A lysine on a helix near the C-terminus of SarZ, an HTH-type transcriptional regulator, lay amid aspartates and tyrosines of the starting antibody Fv. Glutamates flanked it, and farther along the helix came a glycine and a stretch rich in aromatic rings.

SarZ sequence: MVEEALKLEHQLCFPLYAAARKVTGLYTPFLKPLRLTYTQYLVFLVLWERDGLSVSEIGKKLKLDNGTLTPLLKKMEELGHLVRRRSREDERSVIVSLTEQGRELKEKVREIPAKVGNCVQLSEKEAGQLYHLLYQILET

Starting Fv: VH: QVQLVQSGAEVKKPGASVKVSCKASGYNFKLSATHWVRQAPGQGLEWMGYIWPLIDLTKYNEKFKGKATMTSDTSASTAYMELSSLRSDDTAVYYCARYDIIKGGLDYWGQGTTVTVSS VL: DIVMTQSPSTLSASVGDRVTITCKASQSVKKYLAWYQQKPGKAPKLLISDASTLQSGVPSRFSGSGSGTEFTLTISSLQPDDFATYFCQQDDNSPYTFGQGTKLEIK

Here is the predicted structure of the unmutated complex.
Amino acid sequence: MVEEALKLEHQLCFPLYAAARKVTGLYTPFLKPLRLTYTQYLVFLVLWERDGLSVSEIGKKLKLDNGTLTPLLKKMEELGHLVRRRSREDERSVIVSLTEQGRELKEKVREIPAKVGNCVQLSEKEAGQLYHLLYQILET
Amino acid sequence: QVQLVQSGAEVKKPGASVKVSCKASGYNFKLSATHWVRQAPGQGLEWMGYIWPLIDLTKYNEKFKGKATMTSDTSASTAYMELSSLRSDDTAVYYCARYDIIKGGLDYWGQGTTVTVSS
Amino acid sequence: DIVMTQSPSTLSASVGDRVTITCKASQSVKKYLAWYQQKPGKAPKLLISDASTLQSGVPSRFSGSGSGTEFTLTISSLQPDDFATYFCQQDDNSPYTFGQGTKLEIK
């Protein structure tokens, strides 16, 4: 007999994990033709809002440490999406800036958030409740 | 004690602007959306929009896009609504209210700010 | 926009009466419907959220029911303090529209 505490359906972490995979997977049909991964798309969202950020600043926005983020940014640099440069003000700091190619991709993804949103069967209120609870978890 | 205290009444001429403030206390301002609701003299309630600092989201009723600008200062726990290019039909009481996303509804309201637009 | 229609627009009643106010949505808002009481010169007061959840400090003579497109607010035994204007509001999707209001008057 499996104890109640060990039943899969009693593990809060599992529906969180499965739902995250399902929702992020909704981006694949839209990102794959552009040869972007979901995590590359997230980096673009940060830089399209504000370019010229340090690796540390991007990591803070994405909740990722530098060890995870550095290989991702290197790959994006190899693909011509961005460049990484040492800061003139602080040689320990690496500044990330979009190339013209990277800036122009913004127009090709403009409709994706709405299309993914249409696939998620939550009202605005329900989505707001989910945001509240998720960010409550992330801030603890 | 949850409380929302709004700035005082304003009398303006057509074409002017007004900025109404809404200072919150007794709760974590960032976690709750602040809604704005207007009530013209003798009329019902009309939803104008909200600002939700948690996810840096501002949502407007399309009717008030270009008329109203909603901002906040999280460090001061204060929401603002600016009305531009005032006309006489902007004369109303403007309320701020806290939205409880979990339990639902606008559960705490400011006292209202009367804006009168006259020549 | 989801249109919220209240009926009646005006209701005359006596202390002790049972009164019912109806709110109809132009499309389903699930259970996401709130009721407010407003007295002249005062801000609205939340009575009911999520169709039927009574707010703290609201007398138990108030109750709400319904889901989807039709909702009711009921006052089981009208008290003098209950003469006011009542509004419904949907909070399912923006714009979060109010009903036009129901004025409850002393008979």

Binder residues are marked HC (heavy chain) or LC (light chain), and unmarked ones, such as that lysine, K125, belong to SarZ. Numbering is sequential along each chain. All structures and outcomes here were computed, and none was measured. Each variant was built on, and compared with, the best design so far, called the incumbent.

## Variant 1: LC D91Q

In CDR-L3, LC D91 lay against K125 and formed a salt bridge with it. Replacing it with glutamine reduced predicted binding, and the starting design remained the incumbent. The variant could not be placed reliably on SarZ, so loss of the charge pair is only an inferred cause.

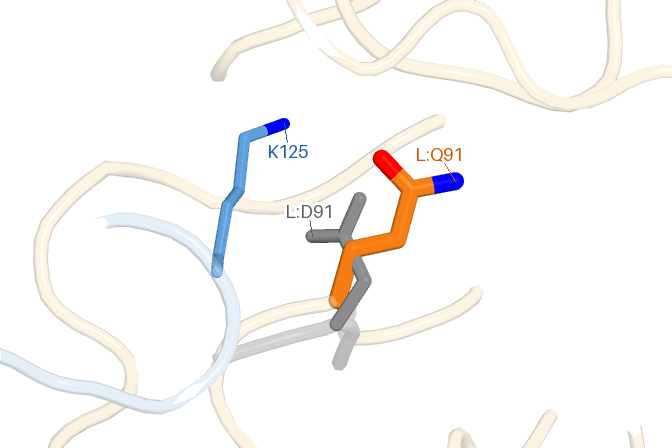
LC D91Q is shown with K125, with the old side chain gray, the new one orange and the target blue. Throughout, dashed lines are the polar contacts of just the one model drawn; the text counts only contacts that most of the models share.

## Variant 2: HC I101Y

HC I101, in CDR-H3, touched K125, G128, Q129 and H132, and its backbone hydrogen-bonded to Q129. Tyrosine was predicted to stabilize the complex, and this variant became the incumbent. The new residue rested on G128 and H132 and kept the backbone bond, while LC D92 gained a backbone hydrogen bond to S123. Glycine leaves a helix surface exposed, which a flat ring may cover better than a branched side chain.

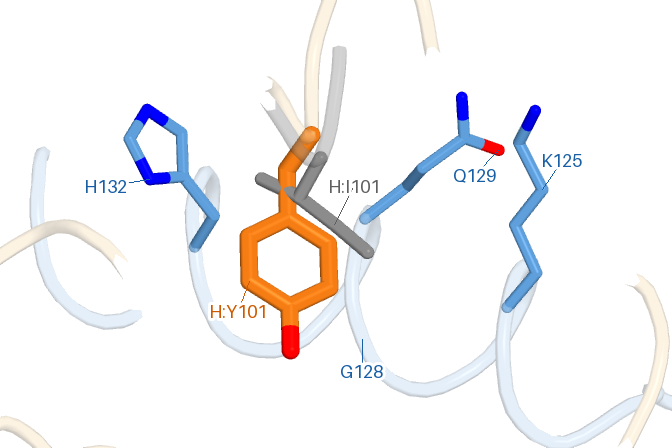
HC I101Y is shown with K125, G128, Q129 and H132.

## Variant 3: HC L54I/Y99F and LC Y96A

Before these mutations, HC L54 in CDR-H2 touched Y135, HC Y99 in CDR-H3 hydrogen-bonded to K125, and LC Y96 in CDR-L3 hydrogen-bonded to E124. Predicted binding was essentially unchanged, so the incumbent stayed. HC I54 reached Y135 and E139, HC F99 leaned on K125, and LC A96 made no lasting contact. New interactions, including a hydrogen bond from HC Y50 to E124, may have offset the lost hydroxyls.

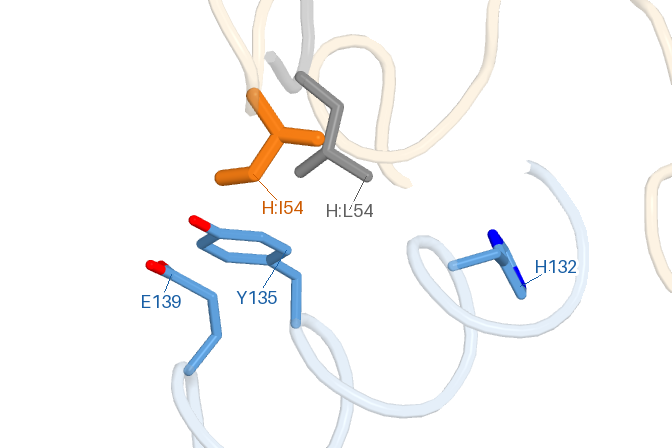
HC L54I is shown with H132, Y135 and E139.

## Variant 4: HC Y101D

Aspartate replaced HC Y101, whose ring covered G128 and H132. The modelled interaction got much weaker. HC D101 touched only H132, and the backbone bond to Q129 passed to HC I102. A short, charged side chain probably could not cover the glycine and would be costly to shield from water.

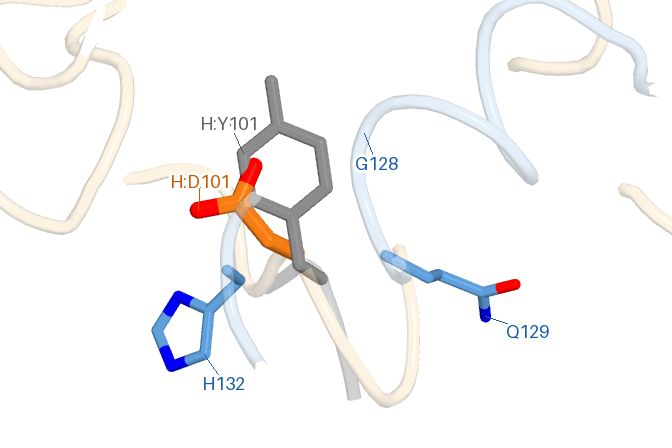
HC Y101D is shown with G128, Q129 and H132.

## Variant 5: LC S94N

LC S94, in CDR-L3, hydrogen-bonded to E124 through its backbone and its hydroxyl. Asparagine was predicted to destabilize the complex greatly. The side-chain bond disappeared, as did the backbone pairing of LC D92 with E124 and the packing of LC N93 against S123 and E124. The larger amide seemed to disturb the fit of this whole stretch of loop.

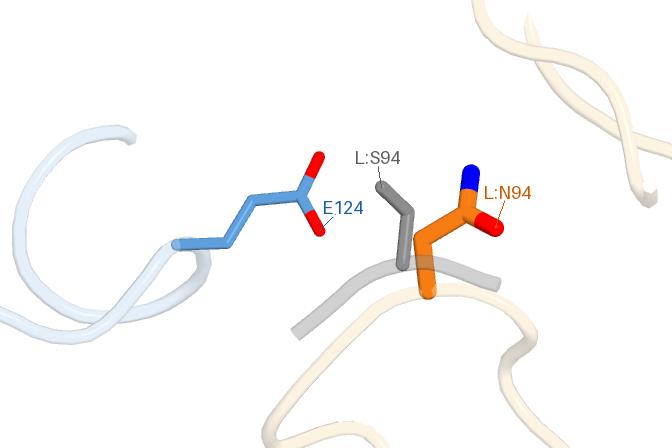
LC S94N is shown with E124.

## Variant 6: LC N93I

Next door, LC N93 nestled against S123 and E124 and hydrogen-bonded to the E124 backbone. With isoleucine there, the variant was expected to be a much weaker binder. LC I93 only grazed E124, LC D92 lost backbone bonds to S123 and E124, and LC K30 lost its salt bridge to E126. An isoleucine side chain cannot hydrogen-bond, so the loop probably lost an anchor.

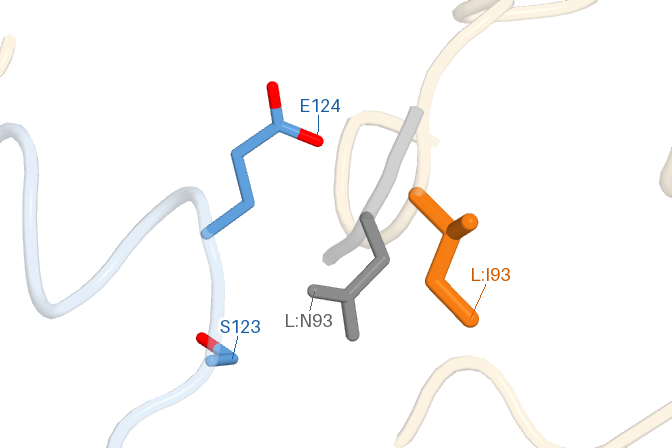
LC N93I is shown with S123 and E124.

## Variant 7: LC D91Q

LC D91, the salt-bridge partner of K125, again became glutamine, this time alongside HC Y101. Predicted binding was sharply reduced. LC Q91 hardly reached K125, and LC N93 no longer rested on E124. Together with variant 1, this suggested that a neutral amide could not replace the negative charge beside the lysine.

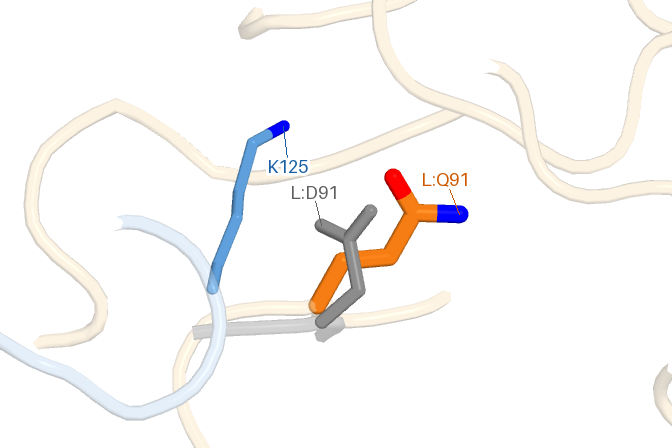
LC D91Q is shown with K125.

## Variant 8: HC L31Y

HC L31, in CDR-H1, made only glancing contact with H132. With tyrosine, the modelled interaction got much stronger, giving a new incumbent. HC Y31 lay against H132, Y135 and Q136, and hydrogen-bonded to H132 through its backbone and to E139 through its hydroxyl. HC Y101 gave up its contact with H132, but filling this underused surface apparently more than compensated.

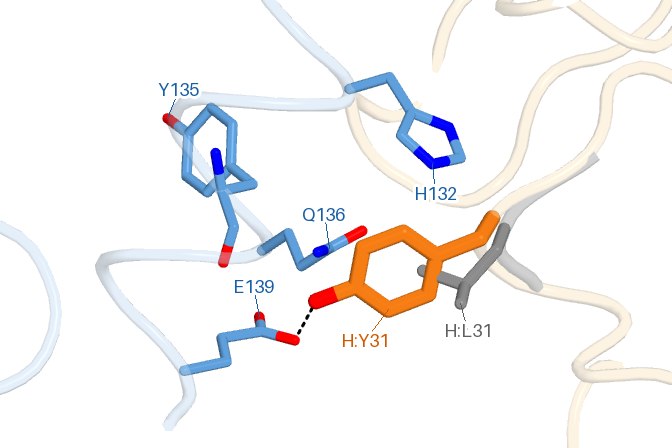
HC L31Y is shown with H132, Y135, Q136 and E139.

## Variant 9: HC Y101P

HC Y101 now sat on G128 and Q129, with its backbone still bonded to Q129. Proline was predicted to destabilize the complex severely. It touched only H132, and HC I102 took over the bond to Q129. Proline lacks both a broad aromatic face and a backbone NH, and it constrains the loop, any of which could have contributed.

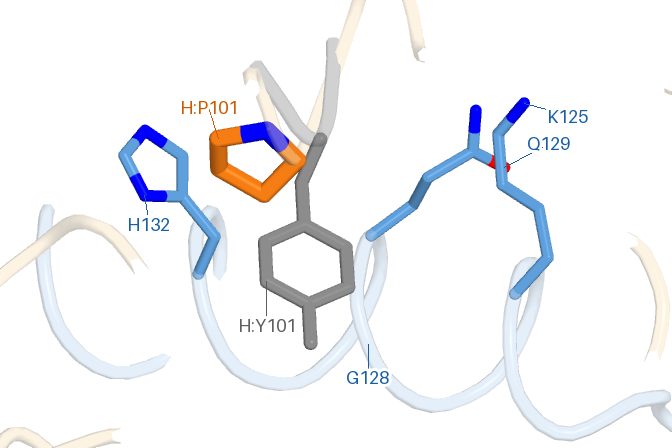
HC Y101P is shown with K125, G128, Q129 and H132.

## Variant 10: HC Y31T

Threonine replaced HC Y31, which spanned H132, Y135, Q136 and E139. The result was expected to be a weaker binder. HC T31 merely brushed H132, and neighbouring HC K30 lost its salt bridge to E139. Like the original leucine, threonine seemed to lack the reach and flat surface that this patch accommodated.

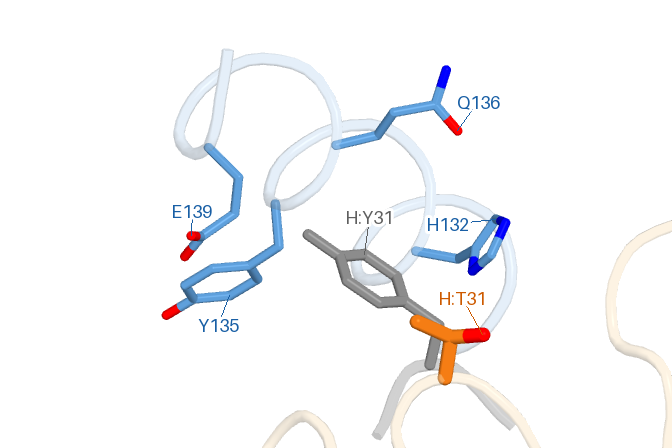
HC Y31T is shown with H132, Y135, Q136 and E139.

## Variant 11: HC K30R/Y31F/I102L

In the incumbent, HC K30 paired with E139, HC Y31 contacted H132, Y135, Q136 and E139, and HC I102 in CDR-H3 touched H132 and L133. Predicted binding improved with these conservative mutations, and all three were carried forward. HC R30 kept the salt bridge, HC F31 kept the ring packing without the hydrogen bonds, and HC L102 added contact with Q129. No single mutation could be credited, although the hydroxyl at HC 31 appeared dispensable in this setting.

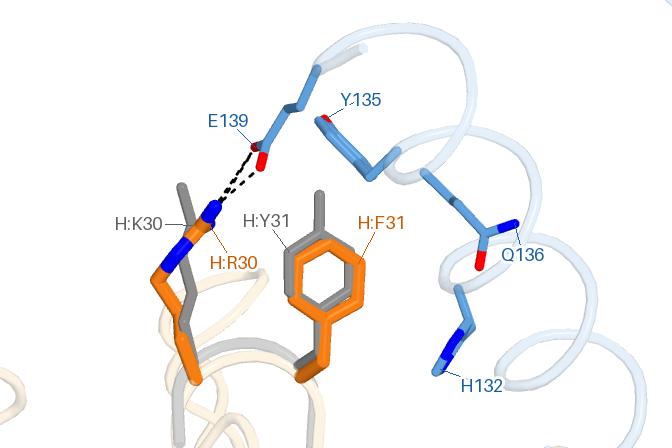
HC K30R/Y31F is shown with H132, Y135, Q136 and E139.

## Variant 12: HC W52Y

HC W52, in CDR-H2, pressed against G128 and Y131. Exchanging it for tyrosine weakened the modelled interaction. HC Y52 only skimmed G128, Y131 and H132, and HC L102 lost contact with Q129, although HC F31 gained a backbone bond to H132. The smaller ring probably could not fill the space over the glycine as the indole had.

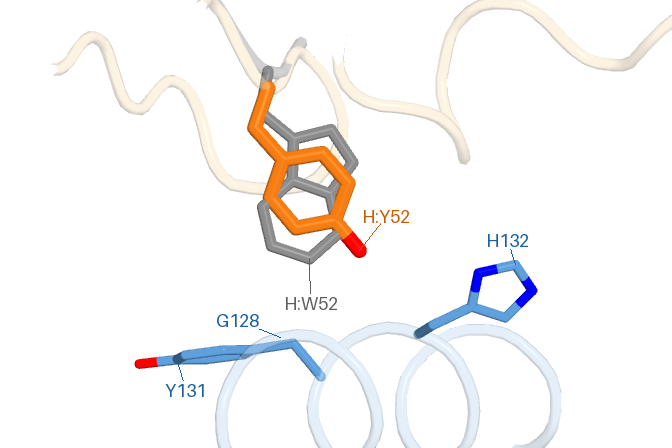
HC W52Y is shown with G128, Y131 and H132.

## Variant 13: HC R30S/L54W/Y101L

This variant altered every heavy-chain CDR: HC R30 had paired with E139, HC L54 had touched Y135, and HC Y101 had covered K125, G128 and Q129. Predicted binding was greatly reduced. No dependable arrangement of the complex emerged, so contacts could not show whether the lost charge, the added bulk or the missing ring was responsible.

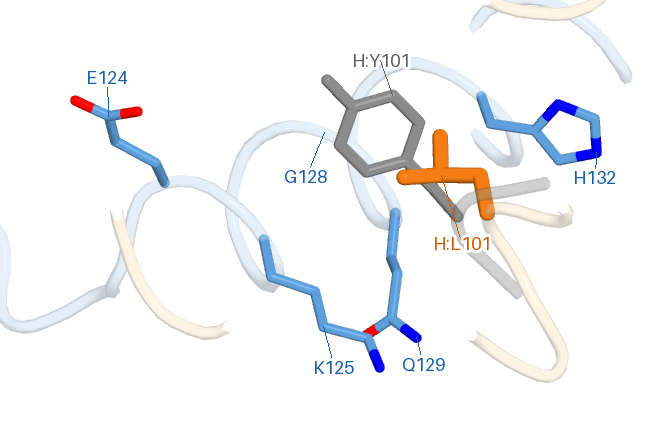
HC Y101L is shown with E124, K125, G128, Q129 and H132.

## Variant 14: HC Y101F

Phenylalanine removed just the hydroxyl from HC Y101, the residue lying across K125, G128 and Q129. This left predicted binding about the same, and the incumbent kept its tyrosine. HC F101 preserved that packing and the backbone bond to Q129. Set beside isoleucine, aspartate and proline, it pointed to the aromatic ring as the useful feature.

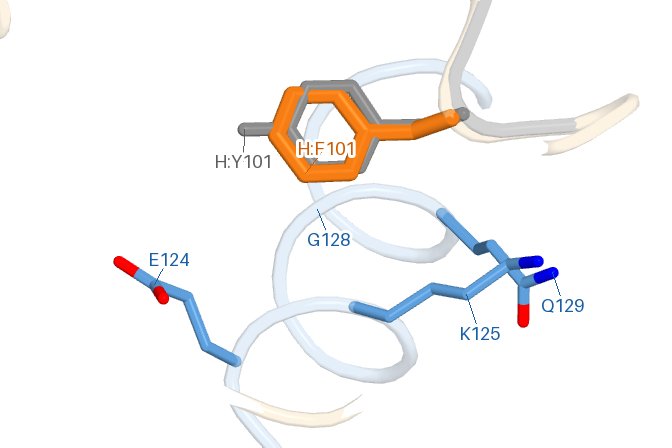
HC Y101F is shown with E124, K125, G128 and Q129.

## Variant 15: HC Y101L/L102T and LC Y32E

HC Y101 and HC L102 together covered the helix from K125 to L133, while LC Y32 in CDR-L1 lay against K125 and E126 and hydrogen-bonded to the latter. The variant was expected to be a far weaker binder and was set aside. Its placement was too uncertain to assign contacts. Lost packing and a glutamate near the negative E126 were plausible causes, but they could not be separated.

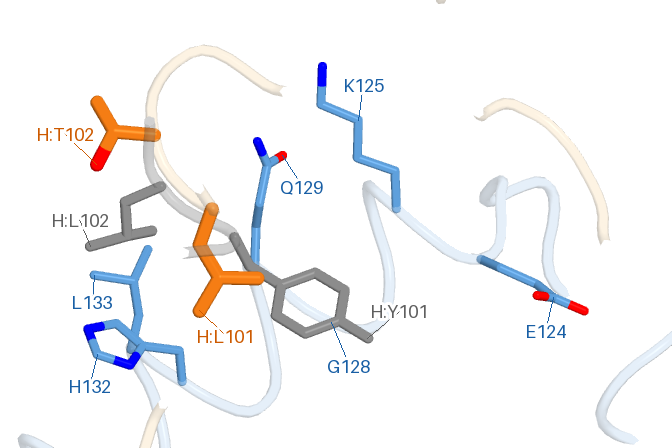
HC Y101L/L102T is shown with E124, K125, G128, Q129, H132 and L133.

## The final design and what SarZ favored

The best design was variant 11, which differed from the start by HC K30R/L31F/I101Y/I102L. Its predicted binding was much improved over the start, and its interface was modelled with confidence.

Final Fv: VH: QVQLVQSGAEVKKPGASVKVSCKASGYNFRFSATHWVRQAPGQGLEWMGYIWPLIDLTKYNEKFKGKATMTSDTSASTAYMELSSLRSDDTAVYYCARYDYLKGGLDYWGQGTTVTVSS VL: DIVMTQSPSTLSASVGDRVTITCKASQSVKKYLAWYQQKPGKAPKLLISDASTLQSGVPSRFSGSGSGTEFTLTISSLQPDDFATYFCQQDDNSPYTFGQGTKLEIK

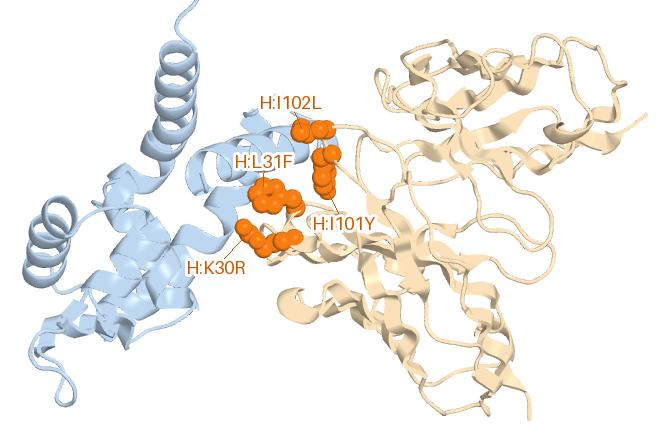
The final complex is shown with SarZ pale blue, the binder pale orange and the side chains that differ from the start as orange spheres.

At the polar end of the site, S123 to E126, the predictions favored matched charges and compact hydrogen-bonding side chains: aspartate at LC 91 for K125, with asparagine at LC 93 and serine at LC 94 for E124. Salt bridges from LC K30, LC D50 and HC K59 surrounded these, though those positions were never varied.

Along the helix, the predictions favored broad rings: tryptophan at HC 52 and tyrosine or phenylalanine at HC 101 over G128, and an aromatic at HC 31 against H132, Y135 and Q136. The best design also had a positive residue at HC 30 facing E139 and aliphatic side chains at HC 54, 55 and 102. The changes to avoid, on the same computed evidence, were neutralizing LC D91, putting larger or nonpolar side chains into the CDR-L3 hydrogen-bond network, and shrinking or removing the rings that covered the helix.